A Nanobody at the Helical Face of an Anti-Sigma Factor Antagonist

The surface covered by the nanobody was a largely hydrophobic patch, formed by helices and their adjoining loops, on an anti-sigma factor antagonist from a Planctomycetota bacterium. All structures and binding outcomes described here were predicted by computation, and none came from an assay.

Target sequence: MRKFELKTQIVQKTLCARLSSDVDSGNAVILRSELAKAIQNGPPVVLLDLADVRKMDSAGIAVLVEMHDRLKQEGRQMGLINTPETVRGLLELLGVFEIYADMETGLKATKKLQANWQRLHDPTKPVE

Starting nanobody: EVQLVESGGGLVQAGGSLRLSCVASGIDIDLSLMAWYRQPPGNERDWVATIFPHITRYADSVKGRFTVSRDNAKNTLYLQMNSLEPEDTATYYCWDYFEDIWGQGTLVTVSS

Computed backbone of the complex, before any changes:
Amino acid sequence: MRKFELKTQIVQKTLCARLSSDVDSGNAVILRSELAKAIQNGPPVVLLDLADVRKMDSAGIAVLVEMHDRLKQEGRQMGLINTPETVRGLLELLGVFEIYADMETGLKATKKLQANWQRLHDPTKPVE
Amino acid sequence: EVQLVESGGGLVQAGGSLRLSCVASGIDIDLSLMAWYRQPPGNERDWVATIFPHITRYADSVKGRFTVSRDNAKNTLYLQMNSLEPEDTATYYCWDYFEDIWGQGTLVTVSS
């Protein structure tokens, strides 16, 4: 059994999180805990990097849906990057995720949401 | 052995309603990713609706008129079709993504 790891970094005020293994019932609880911790009080945009994910089952997908919905309720966004061919059909059938080719594309596509969120949540919001 | 068996098709007048059933055996549909597709006469299969825990999605052409649901106790997937139009005429299939199996289909004919 491969050890699960969530590797995170902040790039251009965006949380970039890479899943180190497949997402299934064997690691769904750990994934949920680590991802929830990583997104708590974090940036408005989260990009999940799926380059190392070869397959997902229903338990793993349910975690991603939960995190997507949680972020959406907060006016934030989750995007998926580097999606392998092995999961693309699954993700397209579900149709609820924002999917980008890579980190560069994801960062460009979410600049508007990032800027608008910063403006609305700036505690020093200036008078025009 | 995993099987999907559709039923409930038939002839209905435009504006009418039908409820299709897809009974599954050999799998538990509770956590399955399932979909309805339809094949109009002389055409390719088109996606209609998808169901997964907490997710339902619909093709634009049926949104607001069709509802997908499931009854886990009966291991059965449903498609409720309301306000039917002649363009809804097709053979309807249920499909399970993880097993990659299709039912035999059930014919729906909508007359004007």

Residues were numbered sequentially along each chain, without an antibody numbering scheme. Each step made one replacement in the template, meaning the best design up to that point.

1. Histidine was put in place of Tyr97, a CDR3 residue that lay against the target's Leu90 and Leu93. In its presence, predicted binding appeared diminished, and the template was kept. His97 still touched Leu90 but no longer reached Leu93, suggesting that the smaller, more polar ring covered the two leucines less well.

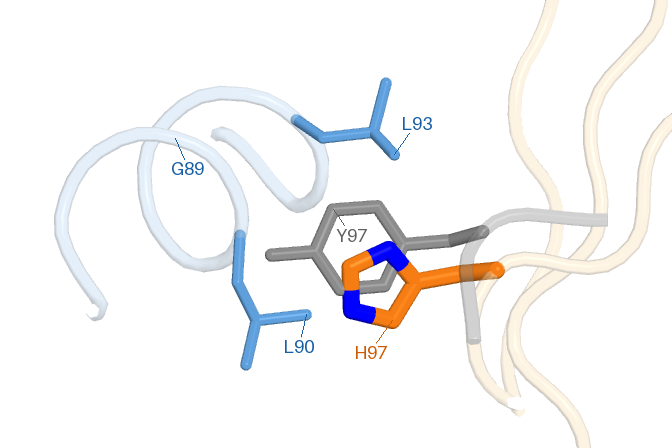
Histidine in place of Tyr97 near the target's Leu90 and Leu93, with the old side chain gray, the new one orange and target residues blue. Each close-up shows one of several predicted models, with close polar atoms joined by dashes; the text follows the consensus of the predictions, so the two can differ.

2. Valine was introduced in place of Leu33, which reached from CDR1 to the target's Leu93 and Leu94. The predicted interface was far poorer than that of the template, and the replacement was dropped. No reliable binding arrangement emerged. The shorter side chain may have left a gap that this particular template could not accommodate.

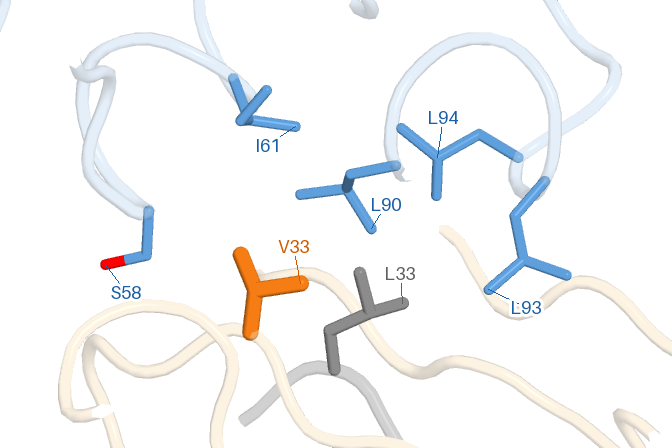
Valine in place of Leu33, with the target's Leu90, Leu93 and Leu94.

3. Serine in place of Tyr97 removed the ring that met the target's Leu90 and Leu93. The model expected binding to fall, so tyrosine stayed. The complex could not be placed with confidence, plausibly because a small polar side chain offered the leucines little to rest against.

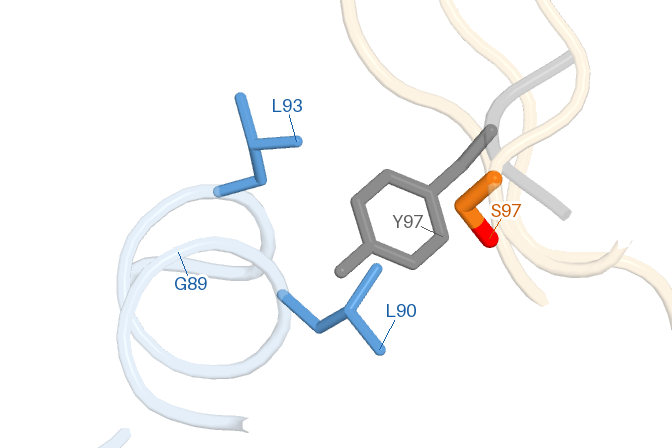
Serine in place of Tyr97, beside the target's Gly89, Leu90 and Leu93.

4. Leucine was put in place of Pro53, a CDR2 residue with no consistent contact with the target. In terms of predicted binding, this was an improvement, and the variant became the template. Leu53 lay against the target's Ala62 and Val65, while the neighboring binder residue His54 gained a hydrogen bond to the target's Asp69. The added hydrophobic contact probably helped, and releasing proline's backbone constraint may have let the loop settle closer.

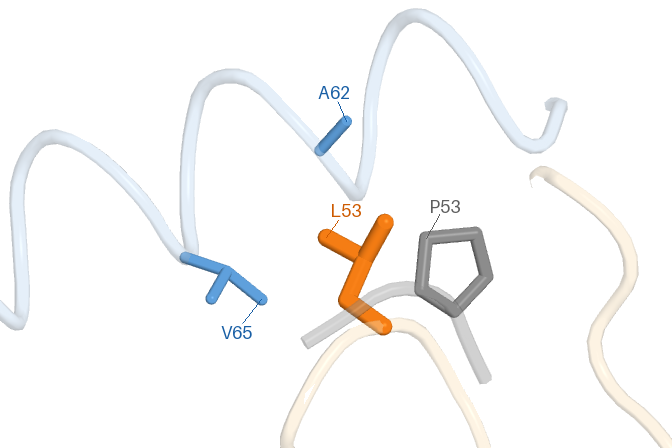
Leucine in place of Pro53, with the target's Ala62 and Val65.

5. Histidine was tried in place of Phe52, the CDR2 residue nestled among the target's Ser58, Ile61, Ala62, Val65 and Leu94. The variant was predicted to be a much poorer binder and was discarded. It yielded no dependable model of the complex. Burying polar ring nitrogens in so hydrophobic a site was probably costly.

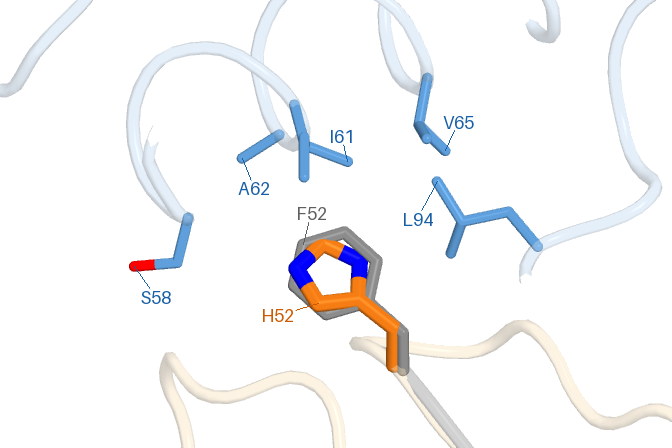
Histidine in place of Phe52, among the target's Ser58, Ile61, Ala62, Val65 and Leu94.

6. Asparagine in place of His54 altered the CDR2 residue that hydrogen-bonded to the target's Asp69. Carrying it, the binder was expected to attach less firmly, and histidine was retained. Asn54 made no lasting contact, and the binder's Phe52 lost touch with the target's Ala62. Although asparagine can donate hydrogen bonds, it apparently lacked the reach or geometry for this one.

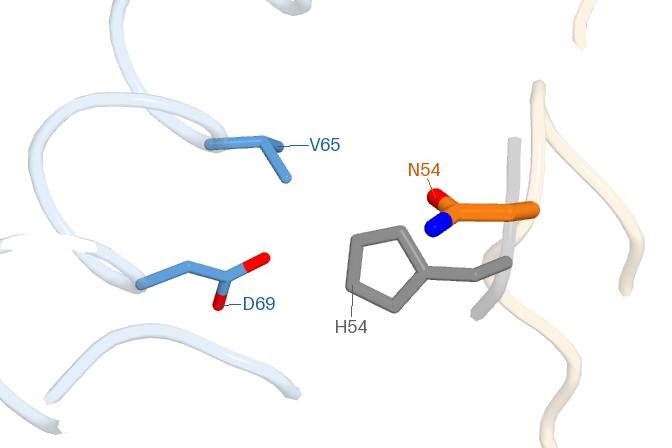
Asparagine in place of His54, near the target's Val65 and Asp69.

7. Isoleucine was put in place of Phe98, which in this template extended from CDR3 to the target's Asp57, Ser58 and Leu90. With it, predicted binding appeared greatly diminished, and the template stood. No convincing bound position was found. Hydrophobicity alone seemed insufficient where a broad, flat ring had bridged separate stretches of the target.

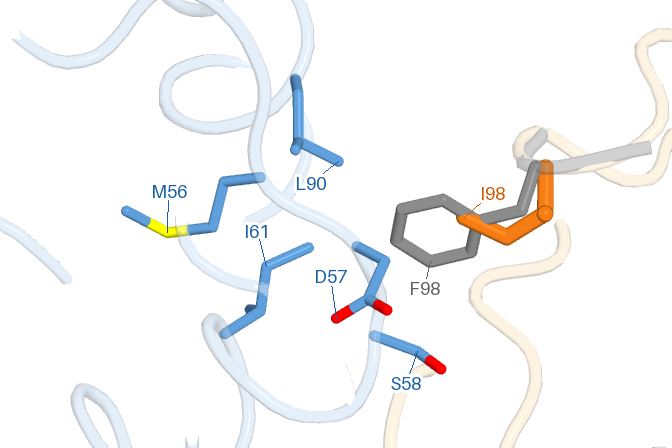
Isoleucine in place of Phe98, with the target's Asp57, Ser58 and Leu90.

8. Threonine was then tried in place of Phe98, whose ring spanned the target's Asp57, Ser58 and Leu90. The modelled interface was poorer than the template's, so phenylalanine remained. Thr98 only grazed Ser58. Elsewhere, the binder's Trp47 and Arg57 gained contact with the target's Leu93, and its Tyr97 hydrogen-bonded to the backbone of the target's Met56. These adjustments apparently did not repay the loss of the ring, though they may explain why threonine cost less than isoleucine.

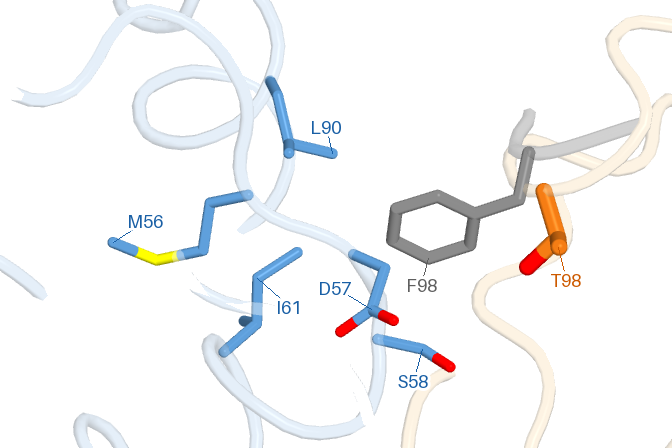
Threonine in place of Phe98, with the target's Met56, Asp57, Ser58 and Leu90.

9. Tyrosine in place of Phe52 added a hydroxyl to the ring enclosed by the target's Ser58, Ile61, Ala62, Val65 and Leu94. The model expected binding to fall sharply, and the replacement was rejected. The binder had no well-defined position on the target, suggesting that the site offered the hydroxyl neither room nor a hydrogen-bonding partner.

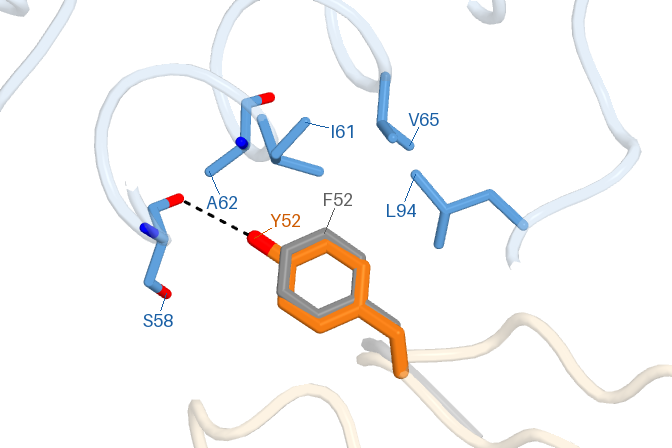
Tyrosine in place of Phe52, surrounded by the target's Ser58, Ile61, Ala62, Val65 and Leu94.

10. Asparagine was introduced in place of Arg57, a CDR2 residue that hydrogen-bonded to the target backbone at Glu92 and Leu93 and touched Leu94 and Gly95. For predicted binding this was an advance, and the variant became the template. Asn57 kept only the bond to Leu93 and the contact with Leu94. However, the binder's Leu33, Trp47 (in the framework) and Phe98 gained contacts with the target's Leu90, Leu93 and Ile61, respectively. A compact, neutral side chain may have allowed the hydrophobic surfaces to fit more closely.

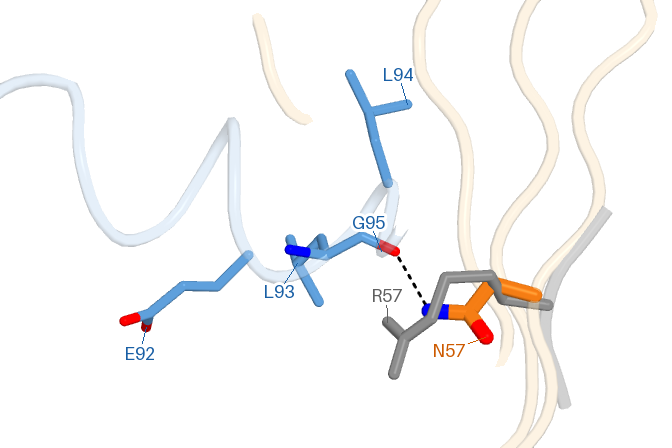
Asparagine in place of Arg57, along the target's Glu92, Leu93, Leu94 and Gly95.

11. Methionine was put in place of Tyr97, which at this stage rested on the target's Leu90. The variant was predicted to be a poorer binder and was set aside. Met97 also touched Leu90, so the contacts did not explain the difference. Together with the histidine and serine results, this hinted that a large, rigid ring suited the position.

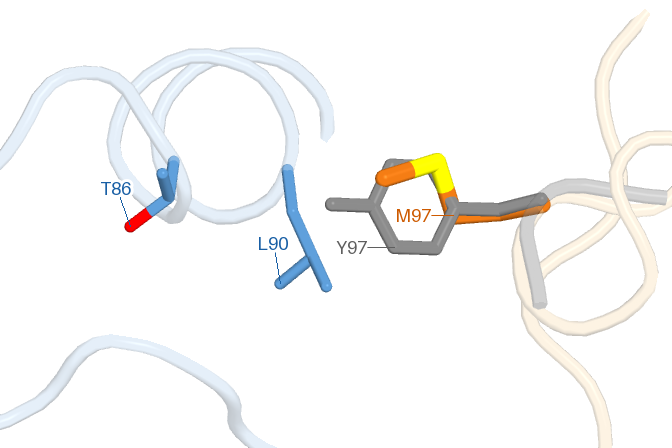
Methionine in place of Tyr97, near the target's Thr86 and Leu90.

12. Valine in place of Thr50 exchanged a hydroxyl for a methyl group on a CDR2 residue touching the target's Leu93. The binder was expected to attach with about equal firmness, and the template was left unchanged. Val50 preserved the contact; the binder's Leu53 gained one with the target's Val65, while its Trp95 lost one with Leu93. The shared size and branching of threonine and valine seemed to matter more than polarity.

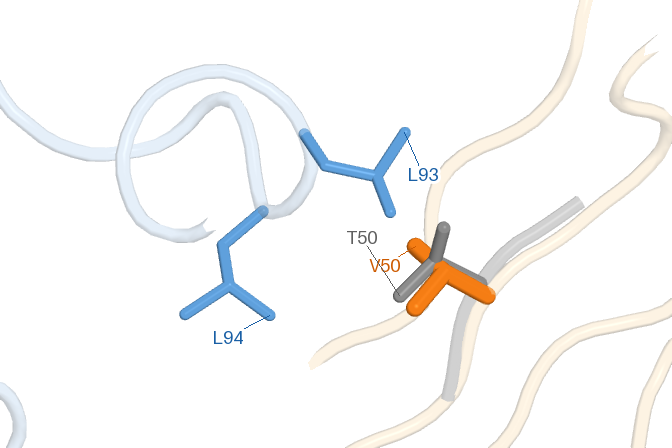
Valine in place of Thr50, beside the target's Leu93 and Leu94.

13. Isoleucine was tried in place of His54, the hydrogen-bonding partner of the target's Asp69. In its presence, predicted binding appeared reduced, so histidine stayed. Ile54 found no stable contact, and its hydrocarbon side chain could not bond to a carboxylate. As with asparagine, the lost hydrogen bond was the likely cause.

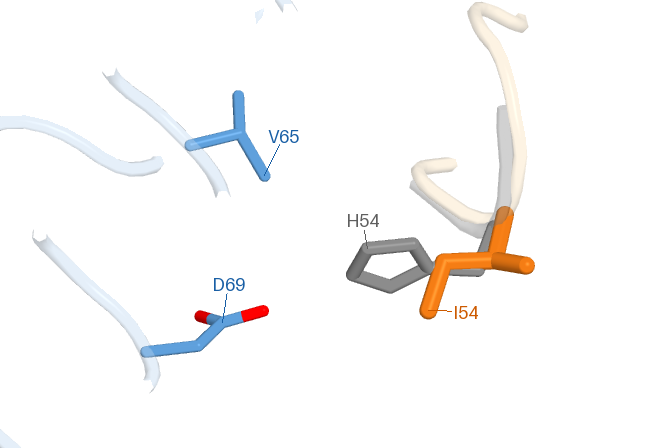
Isoleucine in place of His54, with the target's Val65 and Asp69.

14. Methionine was put in place of Trp95, a CDR3 residue lying against the target's Leu93. The computed interface was weaker than that of the template, and tryptophan was kept. Met95 did not consistently touch the target. A slender, flexible chain probably could not fill the space that the indole ring had occupied.

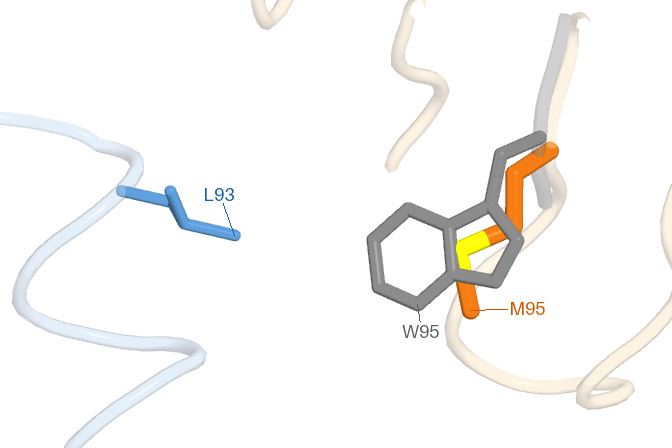
Methionine in place of Trp95, near the target's Leu93.

15. Leucine was introduced in place of Phe52, which in this template contacted the target's Ser58, Ile61 and Leu94. The model expected binding to decline, and the replacement was not adopted. Leu52 touched the same residues, but the binder's His54 lost its bond to the target's Asp69, and its Phe98 lost contact with Ile61. Being nonpolar, leucine seemed less disruptive than histidine or tyrosine, yet the full phenyl ring may have been needed to seat the surrounding loops.

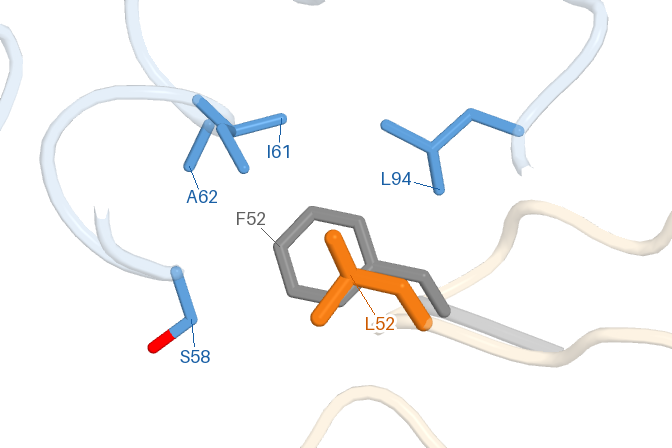
Leucine in place of Phe52, among the target's Ser58, Ile61, Ala62 and Leu94.

16. Valine was again put in place of Leu33, which now lay against the target's Leu90 and Leu94. In terms of predicted binding, it was an improvement, and the variant became the template. Val33 kept both contacts, and the binder's Phe98 gained one with Leu90. The same replacement had been strongly unfavorable in step 2, before the binder carried Leu53 and Asn57. Those changes may have reseated it so that a shorter side chain fitted, although their separate contributions were not resolved.

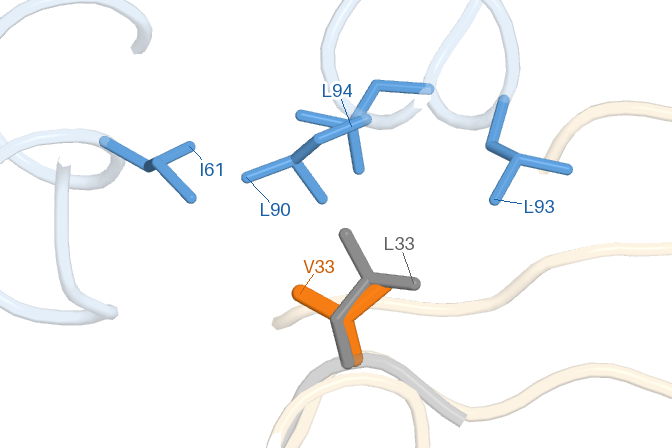
Valine in place of Leu33, with the target's Ile61, Leu90, Leu93 and Leu94.

17. Lysine was tried in place of Thr50, which by now both touched the target's Leu93 and hydrogen-bonded to its backbone. The variant was predicted to be a far poorer binder and was abandoned. No trustworthy complex was obtained. A long, charged side chain was probably hard to bury against the leucine.

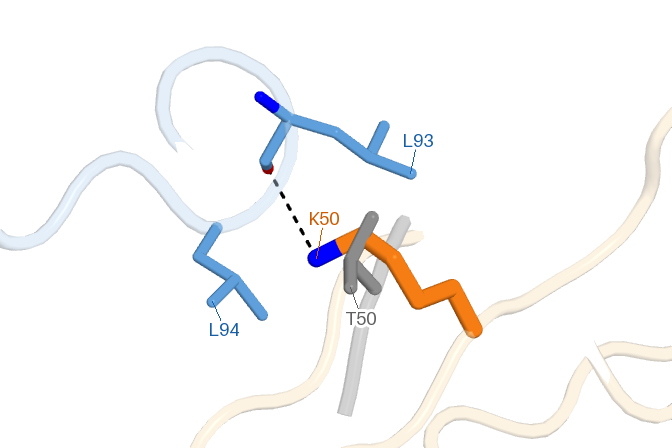
Lysine in place of Thr50, next to the target's Leu93 and Leu94.

18. Glutamine in place of Thr50 put a neutral amide at the same contact with the side chain and backbone of the target's Leu93. Carrying it, the binder was expected to attach much less firmly, and threonine remained. The binding arrangement was again uncertain. Since glutamine is uncharged and valine had been tolerated, crowding by a longer polar chain seemed the likeliest explanation.

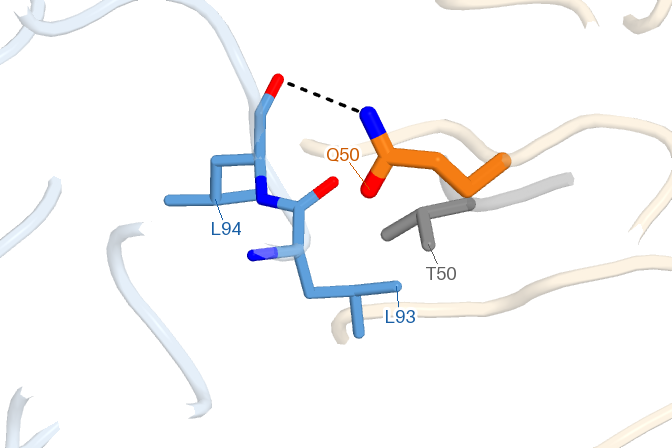
Glutamine in place of Thr50, with the target's Leu93 and Leu94.

19. Glutamate was put in place of Leu31, a CDR1 residue whose backbone hydrogen-bonded to the target's Ser58. In its presence, predicted binding appeared essentially unaffected, and the template was retained. Glu31 kept the bond, which did not involve the side chain, and this probably accounted for the tolerance. The binder's Tyr97 lost contact with the target's Leu93, and its Phe98 with Ile61 and Leu90, without an evident penalty.

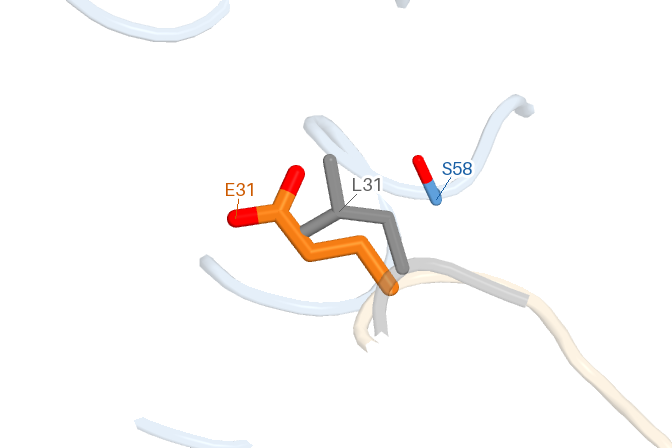
Glutamate in place of Leu31, beside the target's Ser58.

The best design overall carried valine in place of Leu33, leucine in place of Pro53 and asparagine in place of Arg57. It was predicted to bind far better than the starting nanobody, although its modelled interface was only moderately confident.

Final nanobody: EVQLVESGGGLVQAGGSLRLSCVASGIDIDLSVMAWYRQPPGNERDWVATIFLHITNYADSVKGRFTVSRDNAKNTLYLQMNSLEPEDTATYYCWDYFEDIWGQGTLVTVSS

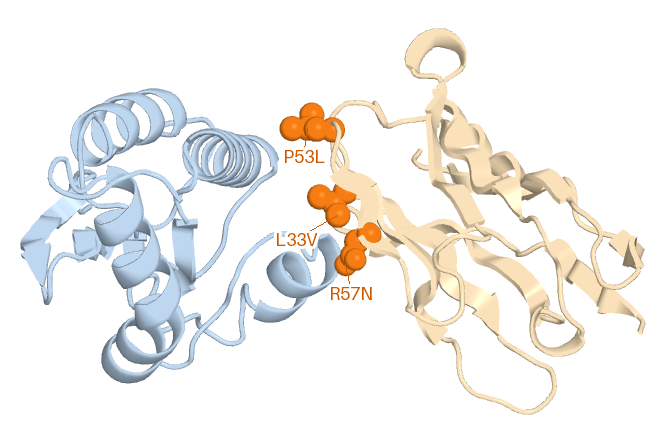
The final complex, with the target pale blue, the binder pale orange and the side chains that differ from the start as orange spheres.

The predictions favored a binder that closely covered the target's hydrophobic patch. Phenylalanine was preferred at binder position 52, among the target's Ile61, Ala62, Val65 and Leu94, and at position 98, bridging from its Asp57 and Ser58 to Leu90. The binder's Trp95 and Tyr97 supplied large rings against the target's Leu93 and, for the tyrosine, Leu90. Aliphatic side chains completed the cover: leucine at binder position 53, and valine at 33 once Leu53 and Asn57 were present. The binder's Trp47 and Ile55 also made contact but were never varied.

Around this core, the predictions favored histidine at binder position 54 for the target's Asp69, asparagine at 57 for the backbone of its Leu93, and a small branched residue, threonine or valine, at 50. Position 31 bonded through its backbone and tolerated glutamate. They weighed against polar rings at 52, long polar side chains at 50, and giving up the rings at 52, 54, 95, 97 or 98.